# Substitutions at a minibinder's interface with a zinc finger protein

The starting design is an 89-residue helical minibinder that lays its second and third helices against an acetyl-CoA carboxylase zinc finger domain-containing protein from Bacillota. All structures and binding outcomes here are computed predictions, not measurements.

Target sequence: MKEKQLSLFKLLKFNKNPDKEIPENIHLEKNQLWCPYCSNIVVFVRDKRLGVKKCPICSITINDYWVKKVNHLV

Starting design: SARRLLRRVRRLRRRVRRLMRRTKRAMKRVSSPFLPFILEKLEKMDIVLRMLRRWIKEGEISEADAQEVLDKIEAMITQLEIFFAAIMN

In silico complex, binder last:
Amino acid sequence: MKEKQLSLFKLLKFNKNPDKEIPENIHLEKNQLWCPYCSNIVVFVRDKRLGVKKCPICSITINDYWVKKVNHLV
Amino acid sequence: SARRLLRRVRRLRRRVRRLMRRTKRAMKRVSSPFLPFILEKLEKMDIVLRMLRRWIKEGEISEADAQEVLDKIEAMITQLEIFFAAIMN
């Protein structure tokens, strides 16, 4: 049961192991970030309850080490 | 229920296929590297939706697990629709 769900997430590129870099053919605009866990271009959205910006797909916060690293944030 | 899940699969698949057609048409007119990226993601989502439909019908995936996949796909489609609109603006 879980193995089937995990195989679908792999096809969609939702991984436990984050992307280490943005693919070369991807160009981000000013308000866009690469989500390394979704392998997708996203605009992080502020969670009204928590006040932190999160990926709208997987909910990883902007404070995540790999989110910061792949997007060259401090 | 399985019937509600299958209706949701059908609705999401229509959204995916519609954006695929729009993306393919746009690629004939515009040389944005974002359009091939969008198309690749949509093709993967369509494959996943077809597999999920089969597994729901056959009871090979739990309702909760299927729902989680559909939630992620819906979030991805929404982001891709936003990007497509921005590219074509």
């Amino acid at each position: 049961m879980k193995e089937k769900q995990l195989s679908l997430f792999k096809l969609l590129k939702f991984n436990k192991n984050p992307d280490k870099e943005i693919p070369e053919n991807i160009h981000l605009e000013k308000n866009q970030l690469w989500c390394p866990y979704c392998s997708n271009i996203v605009v992080f959205v502020r969670d009204k309850r928590l006040g932190v910006k999160k990926c709208p797909i997987c909910s990883i916060t902007i404070n995540d080490y790999w989110v910061k690293k792949v997007n060259h944030l401090v | 229920s399985a019937r509600r899940l299958l209706r949701r699969v059908r609705r999401l698949r229509r959204r995916v296929r519609r954006l695929m057609r729009r993306t393919k048409r746009a690629m004939k007119r515009v040389s944005s590297p974002f359009l091939p990226f969008i198309l690749e993601k949509l093709e993967k989502m369509d494959i996943v939706l077809r597999m999920l439909r089969r597994w729901i019908k056959e009871g090979e995936i739990s309702e909760a697990d299927a729902q989680e996949v559909l939630d992620k796909i819906e979030a991805m489609i929404t982001q891709l629709e936003i990007f497509f609109a921005a590219i074509m603006n």

Binder residues V48, M51, L52, W55 and V69 surround L8 on the target's N-terminal helix, while binder D65 pairs with target K2. Farther along, binder F34, F37 and F83 meet target I41, and helix 3 passes over target I57. Below, target residues are always labelled as such, and all others are the binder's. Each variant is built on the template, the best design so far.

## 1. M76->F

M76, in helix 3, touches target L12, F14 and I57. Phenylalanine here is predicted to be neutral, so the template is unchanged. F76 exchanges target L12 for target N40, with which it forms a backbone hydrogen bond, and contacts shift around binder F34 and F37. The gains and losses may cancel.

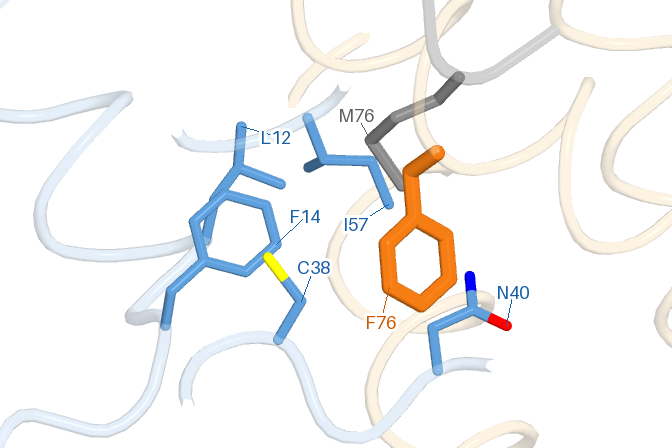
M76->F, with the old side chain gray, the new one orange, and target L12, F14, N40 and I57 blue. Each close-up shows one of several predicted models, with close polar atoms joined by dashes; some don't hold up in repeat predictions, and the text doesn't count them.

## 2. F37->V and Q79->W

F37, in helix 2, lies against target I26, W34, N40 and I41, while Q79, in helix 3, meets target P56 and I57. Predicted affinity decreases, and the pair is dropped. No reliable binding arrangement emerges. Valine may cover too little surface, tryptophan may crowd its site, or both.

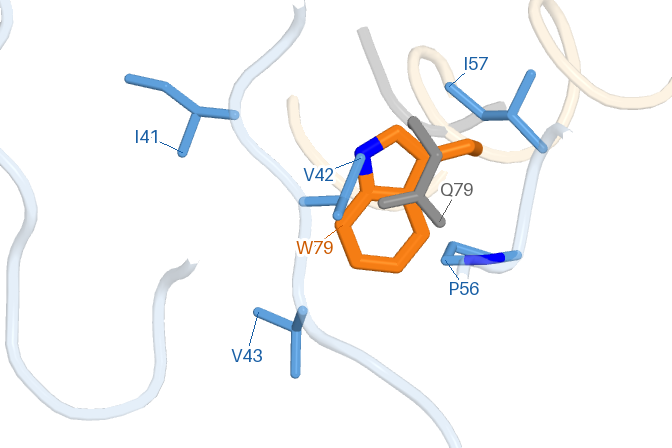
Q79->W beside target V42, V43, P56 and I57.

## 3. F83->V

F83, late in helix 3, contacts target Q32 and I41. With valine, predicted affinity increases, and this variant becomes the template. V83 keeps only target I41, while binder Q79 gains contact with target V42. The smaller side chain may let the helix settle better against this strand.

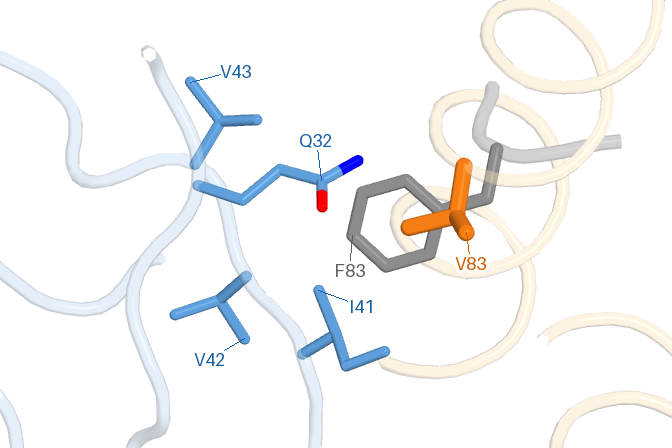
F83->V near target Q32, I41 and V42.

## 4. K44->F and W55->L

In helix 2, K44 only grazes target L11 and L12, whereas W55 rests on target K4 and L8. Predicted affinity is much lower, and neither substitution is kept. The complex cannot be modelled with confidence. Loss of the broad ring at 55 and added bulk at 44 are both plausible causes.

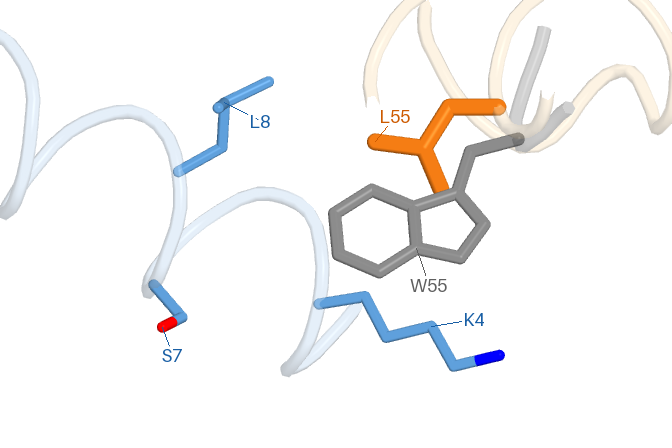
W55->L beside target K4, S7 and L8.

## 5. V48->W and Q79->W

V48 sits among target L8, L11 and L12. Q79 now touches target V42, P56 and I57 and hydrogen-bonds to the backbone of target V43. The pair is predicted to be strongly deleterious, so the template stands. The binder's placement becomes uncertain, perhaps because one or both sites lack room for tryptophan.

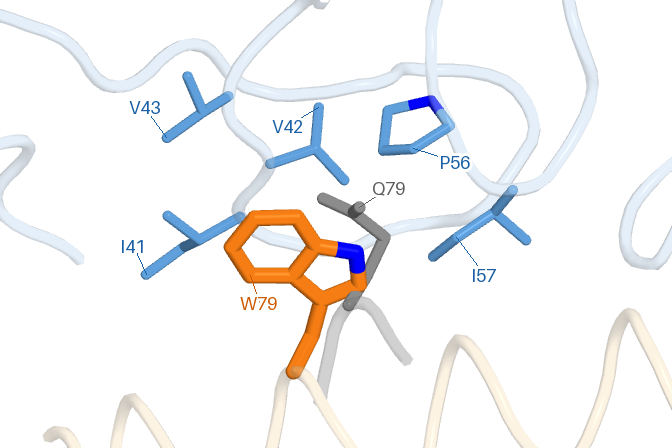
Q79->W with target I41, V42, V43, P56 and I57.

## 6. W55->Q and M76->L

W55 covers target K4 and L8, and M76 reaches target L12, F14 and I57. Predicted affinity is lower, and the variant is set aside. Q55 retains target K4 but loses target L8, while L76 keeps methionine's partners and adds target N40. Lost hydrophobic packing at 55 seems the likelier cause, although this pair cannot establish that.

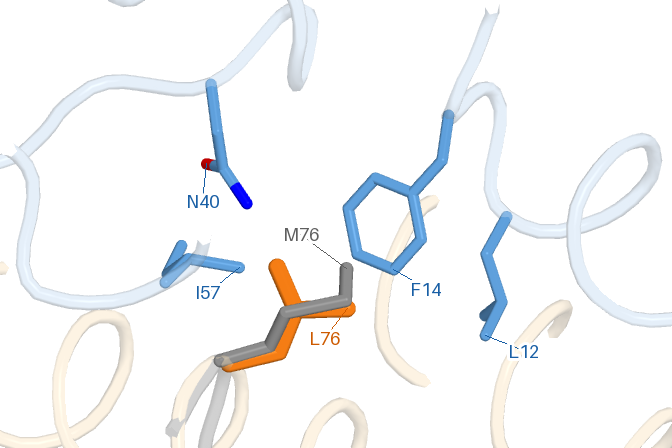
M76->L among target L12, F14, N40 and I57.

## 7. D65->L

D65, early in helix 3, forms a salt bridge with target K2 and contacts target Q5, partly through a backbone hydrogen bond. Predicted affinity decreases sharply with leucine, so aspartate stays. There is no dependable model of the new contacts, but leucine cannot pair with lysine, suggesting that the charge helps anchor this end of the interface.

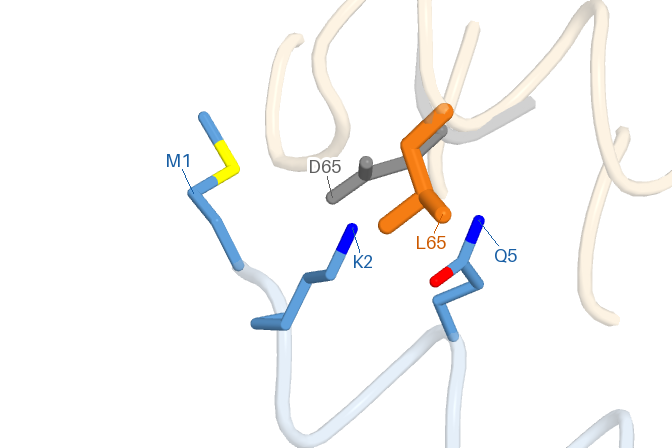
D65->L, laid onto the template's pose, near target M1, K2 and Q5.

## 8. K72->Y

K72, in helix 3, runs along target F9, F14 and I57. Tyrosine is predicted to be deleterious and is not adopted. It keeps those partners and adds target L12, but binder E68 loses target F9 and binder M76 loses target F14. The rigid ring may gain its contact at its neighbours' expense.

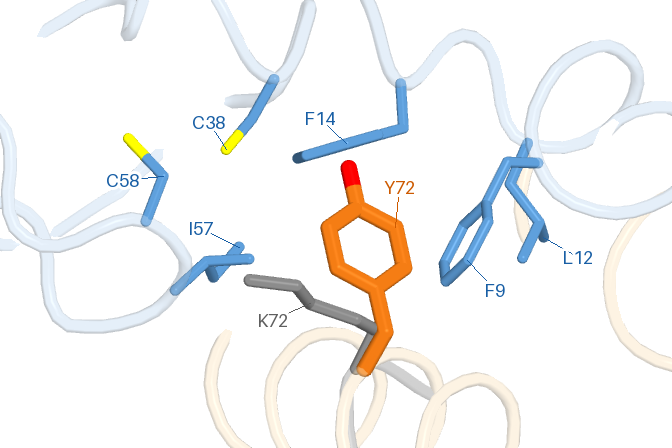
K72->Y among target F9, L12, F14 and I57.

## 9. I61->L and I73->A

I61, in the loop before helix 3, touches target Q5, and I73, within that helix, touches target L12. Predicted affinity is essentially unchanged, and the template is retained. L61 still meets target Q5, while A73 makes no lasting contact. The packing at 73 therefore appears dispensable, unless the other substitution compensates.

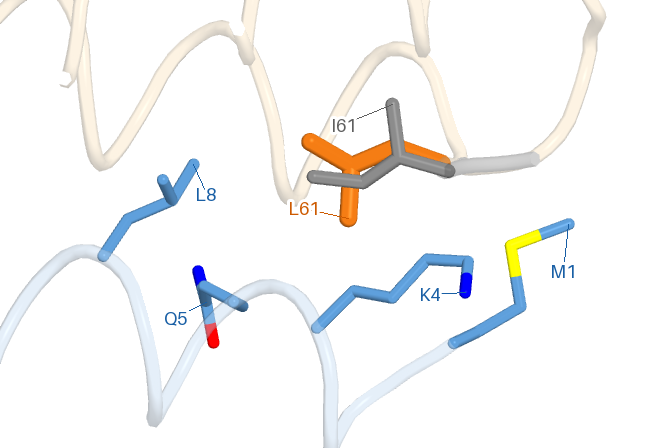
I61->L near target K4, Q5 and L8.

## 10. W55->Y

W55 lays its indole ring against target K4 and L8. Tyrosine is predicted to be neutral, and the template keeps tryptophan. Y55 preserves both contacts, so either aromatic ring seems able to cover the leucine and the aliphatic part of the lysine.

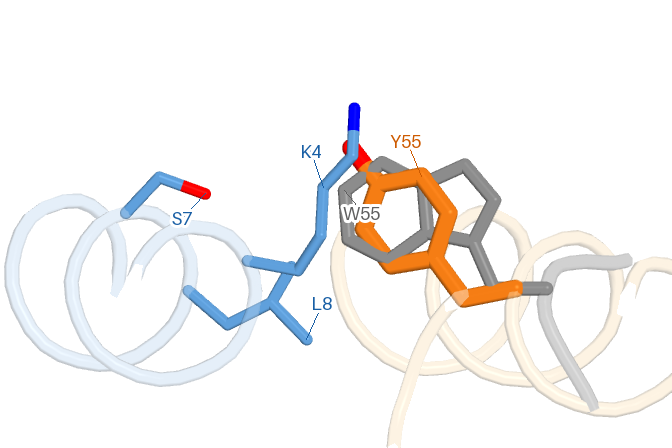
W55->Y beside target K4, S7 and L8.

## 11. I47->E and V48->A

In helix 2, I47 scarcely reaches target L11, while V48 contacts target L8, L11 and L12. Predicted affinity is higher, and both substitutions enter the template. E47 now rests against target L11, A48 touches only target L12, and binder M76 loses target L12. These contacts do not readily explain the gain. Alanine may ease a tight fit, or glutamate may suit a partly exposed edge, but neither can be credited alone.

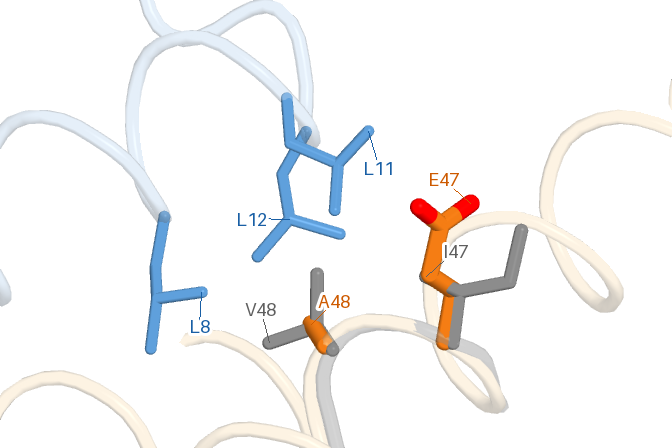
I47->E and V48->A facing target L8, L11 and L12.

## 12. I61->N and D65->H

Both original residues contact target Q5, and D65 also makes the salt bridge to target K2. Predicted affinity is far lower, and the pair is discarded. The modelled arrangement is too uncertain to interpret. Removing the negative charge is a likely cause, as in variant 7, although a polar residue at 61 may contribute.

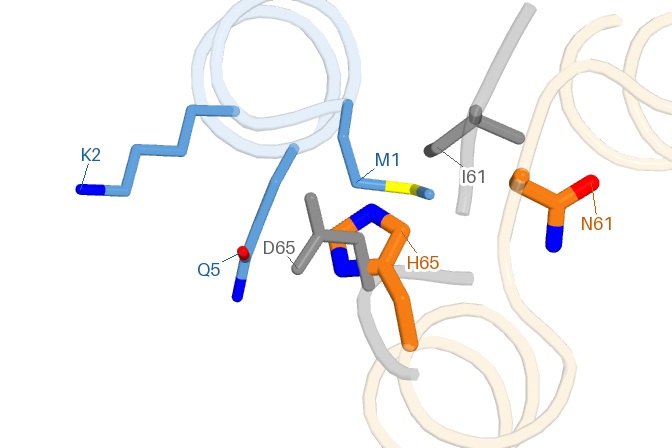
I61->N and D65->H near target M1, K2 and Q5.

## 13. K72->M and M76->K

In the current template, K72 contacts target F9 and F14, and M76 contacts target F14 and I57. The swap is predicted to be highly deleterious and is not carried forward. No convincing complex results. Lysine at 76 may bury a charge against hydrophobic side chains, though the effect at 72 cannot be separated.

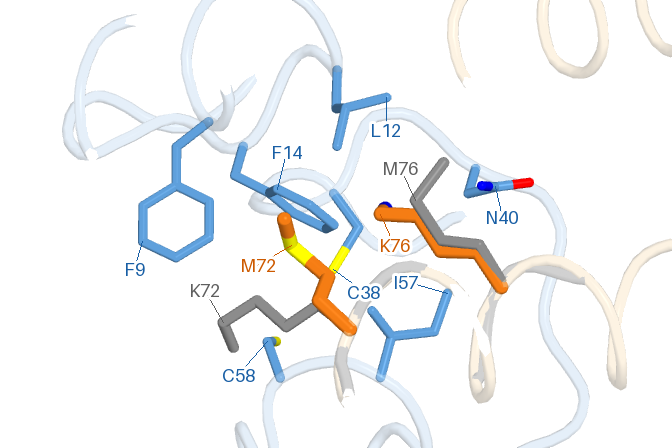
K72->M and M76->K, laid onto the template's pose, with target F9, F14 and I57.

## 14. M76->L

M76, lying against target F14 and I57, now changes to leucine alone. Predicted affinity holds about level, and methionine remains. L76 keeps both partners and adds target N40; elsewhere, binder V69 gains target Q5 and binder F37 loses target I41. The site seems to accept various hydrophobic shapes, which further implicates W55->Q in variant 6, albeit on a different template.

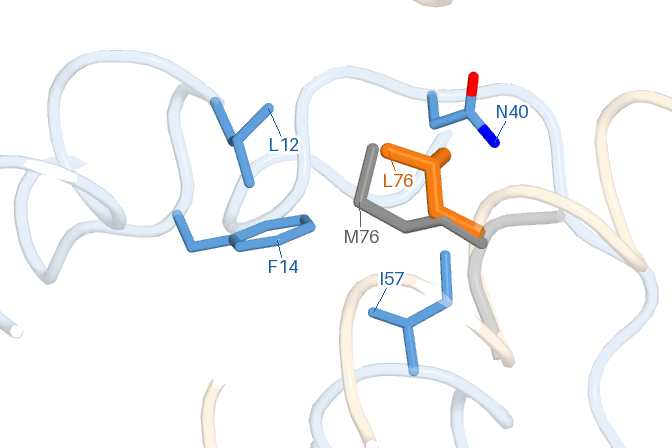
M76->L beside target F14, N40 and I57.

## 15. Q79->V

Q79 contacts target V42, P56 and I57 and hydrogen-bonds to the backbone of target V43. With valine, predicted affinity decreases, so glutamine is kept. V79 has the same packing partners but lacks the hydrogen bond. Together with the tryptophan variants, this suggests a site suited to a slender polar side chain.

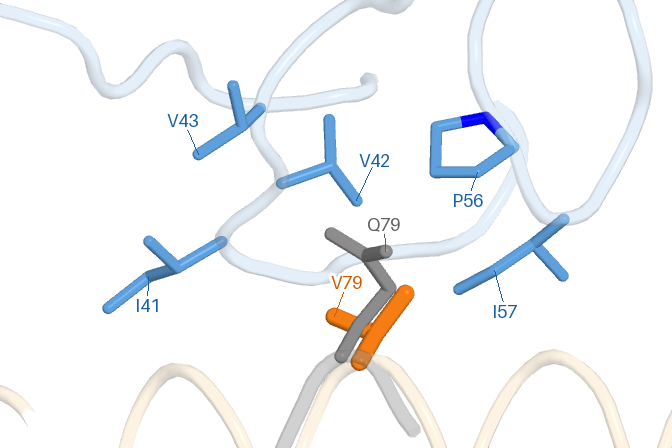
Q79->V among target V42, V43, P56 and I57.

## 16. F34->N

F34, near the start of helix 2, leans on target I26, H27 and I41. Predicted affinity increases greatly, making this variant the template. N34 touches only target H27 and hydrogen-bonds to its backbone, while binder I61 loses target Q5. A small amide that satisfies a backbone group probably suits this loop better than a bulky ring.

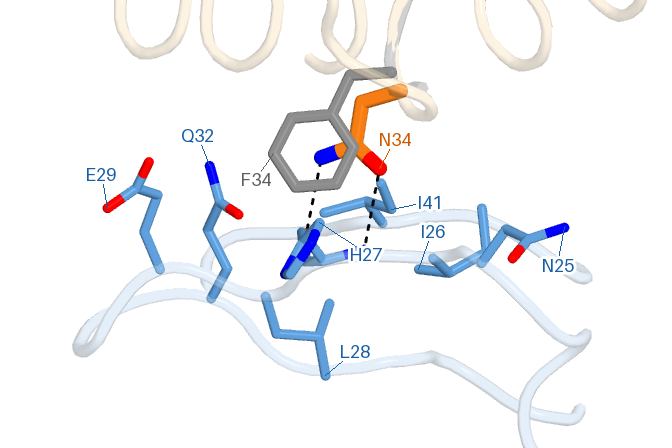
F34->N near target I26, H27 and I41.

## The resulting design and what the target favors

The best design carries F34->N, I47->E, V48->A and F83->V, and its predicted affinity is far higher than that of the starting design.

Final sequence: SARRLLRRVRRLRRRVRRLMRRTKRAMKRVSSPNLPFILEKLEKMDEALRMLRRWIKEGEISEADAQEVLDKIEAMITQLEIVFAAIMN

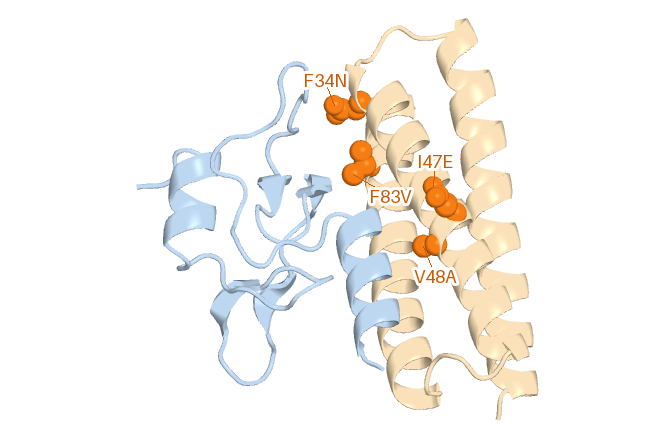
The final complex, with the target pale blue, the binder pale orange, and side chains that differ from the start as orange spheres.

Along the target's N-terminal helix, the predictions favor aspartate at binder position 65, opposite target K2, and an aromatic ring at 55, over target K4 and L8. Binder M51, L52 and V69 complete the hydrophobic cover. Glutamate at 47 and a small residue at 48 are favored as a pair.

Across the target's loops and strands, they favor side chains that hydrogen-bond to the backbone: asparagine at 34 for target H27, and glutamine at 79 for target V43. Lysine is preferred to tyrosine at 72, valine to phenylalanine at 83, and position 76 accepts methionine, leucine or phenylalanine. Binder F37 retains broad contacts, although it is never varied alone.

The predictions argue against removing the charge at 65 or the amide at 79. Less certainly, because the evidence comes from paired substitutions, they also discourage tryptophan at 48 or 79, lysine at 76, and losing the ring at 37 or 55.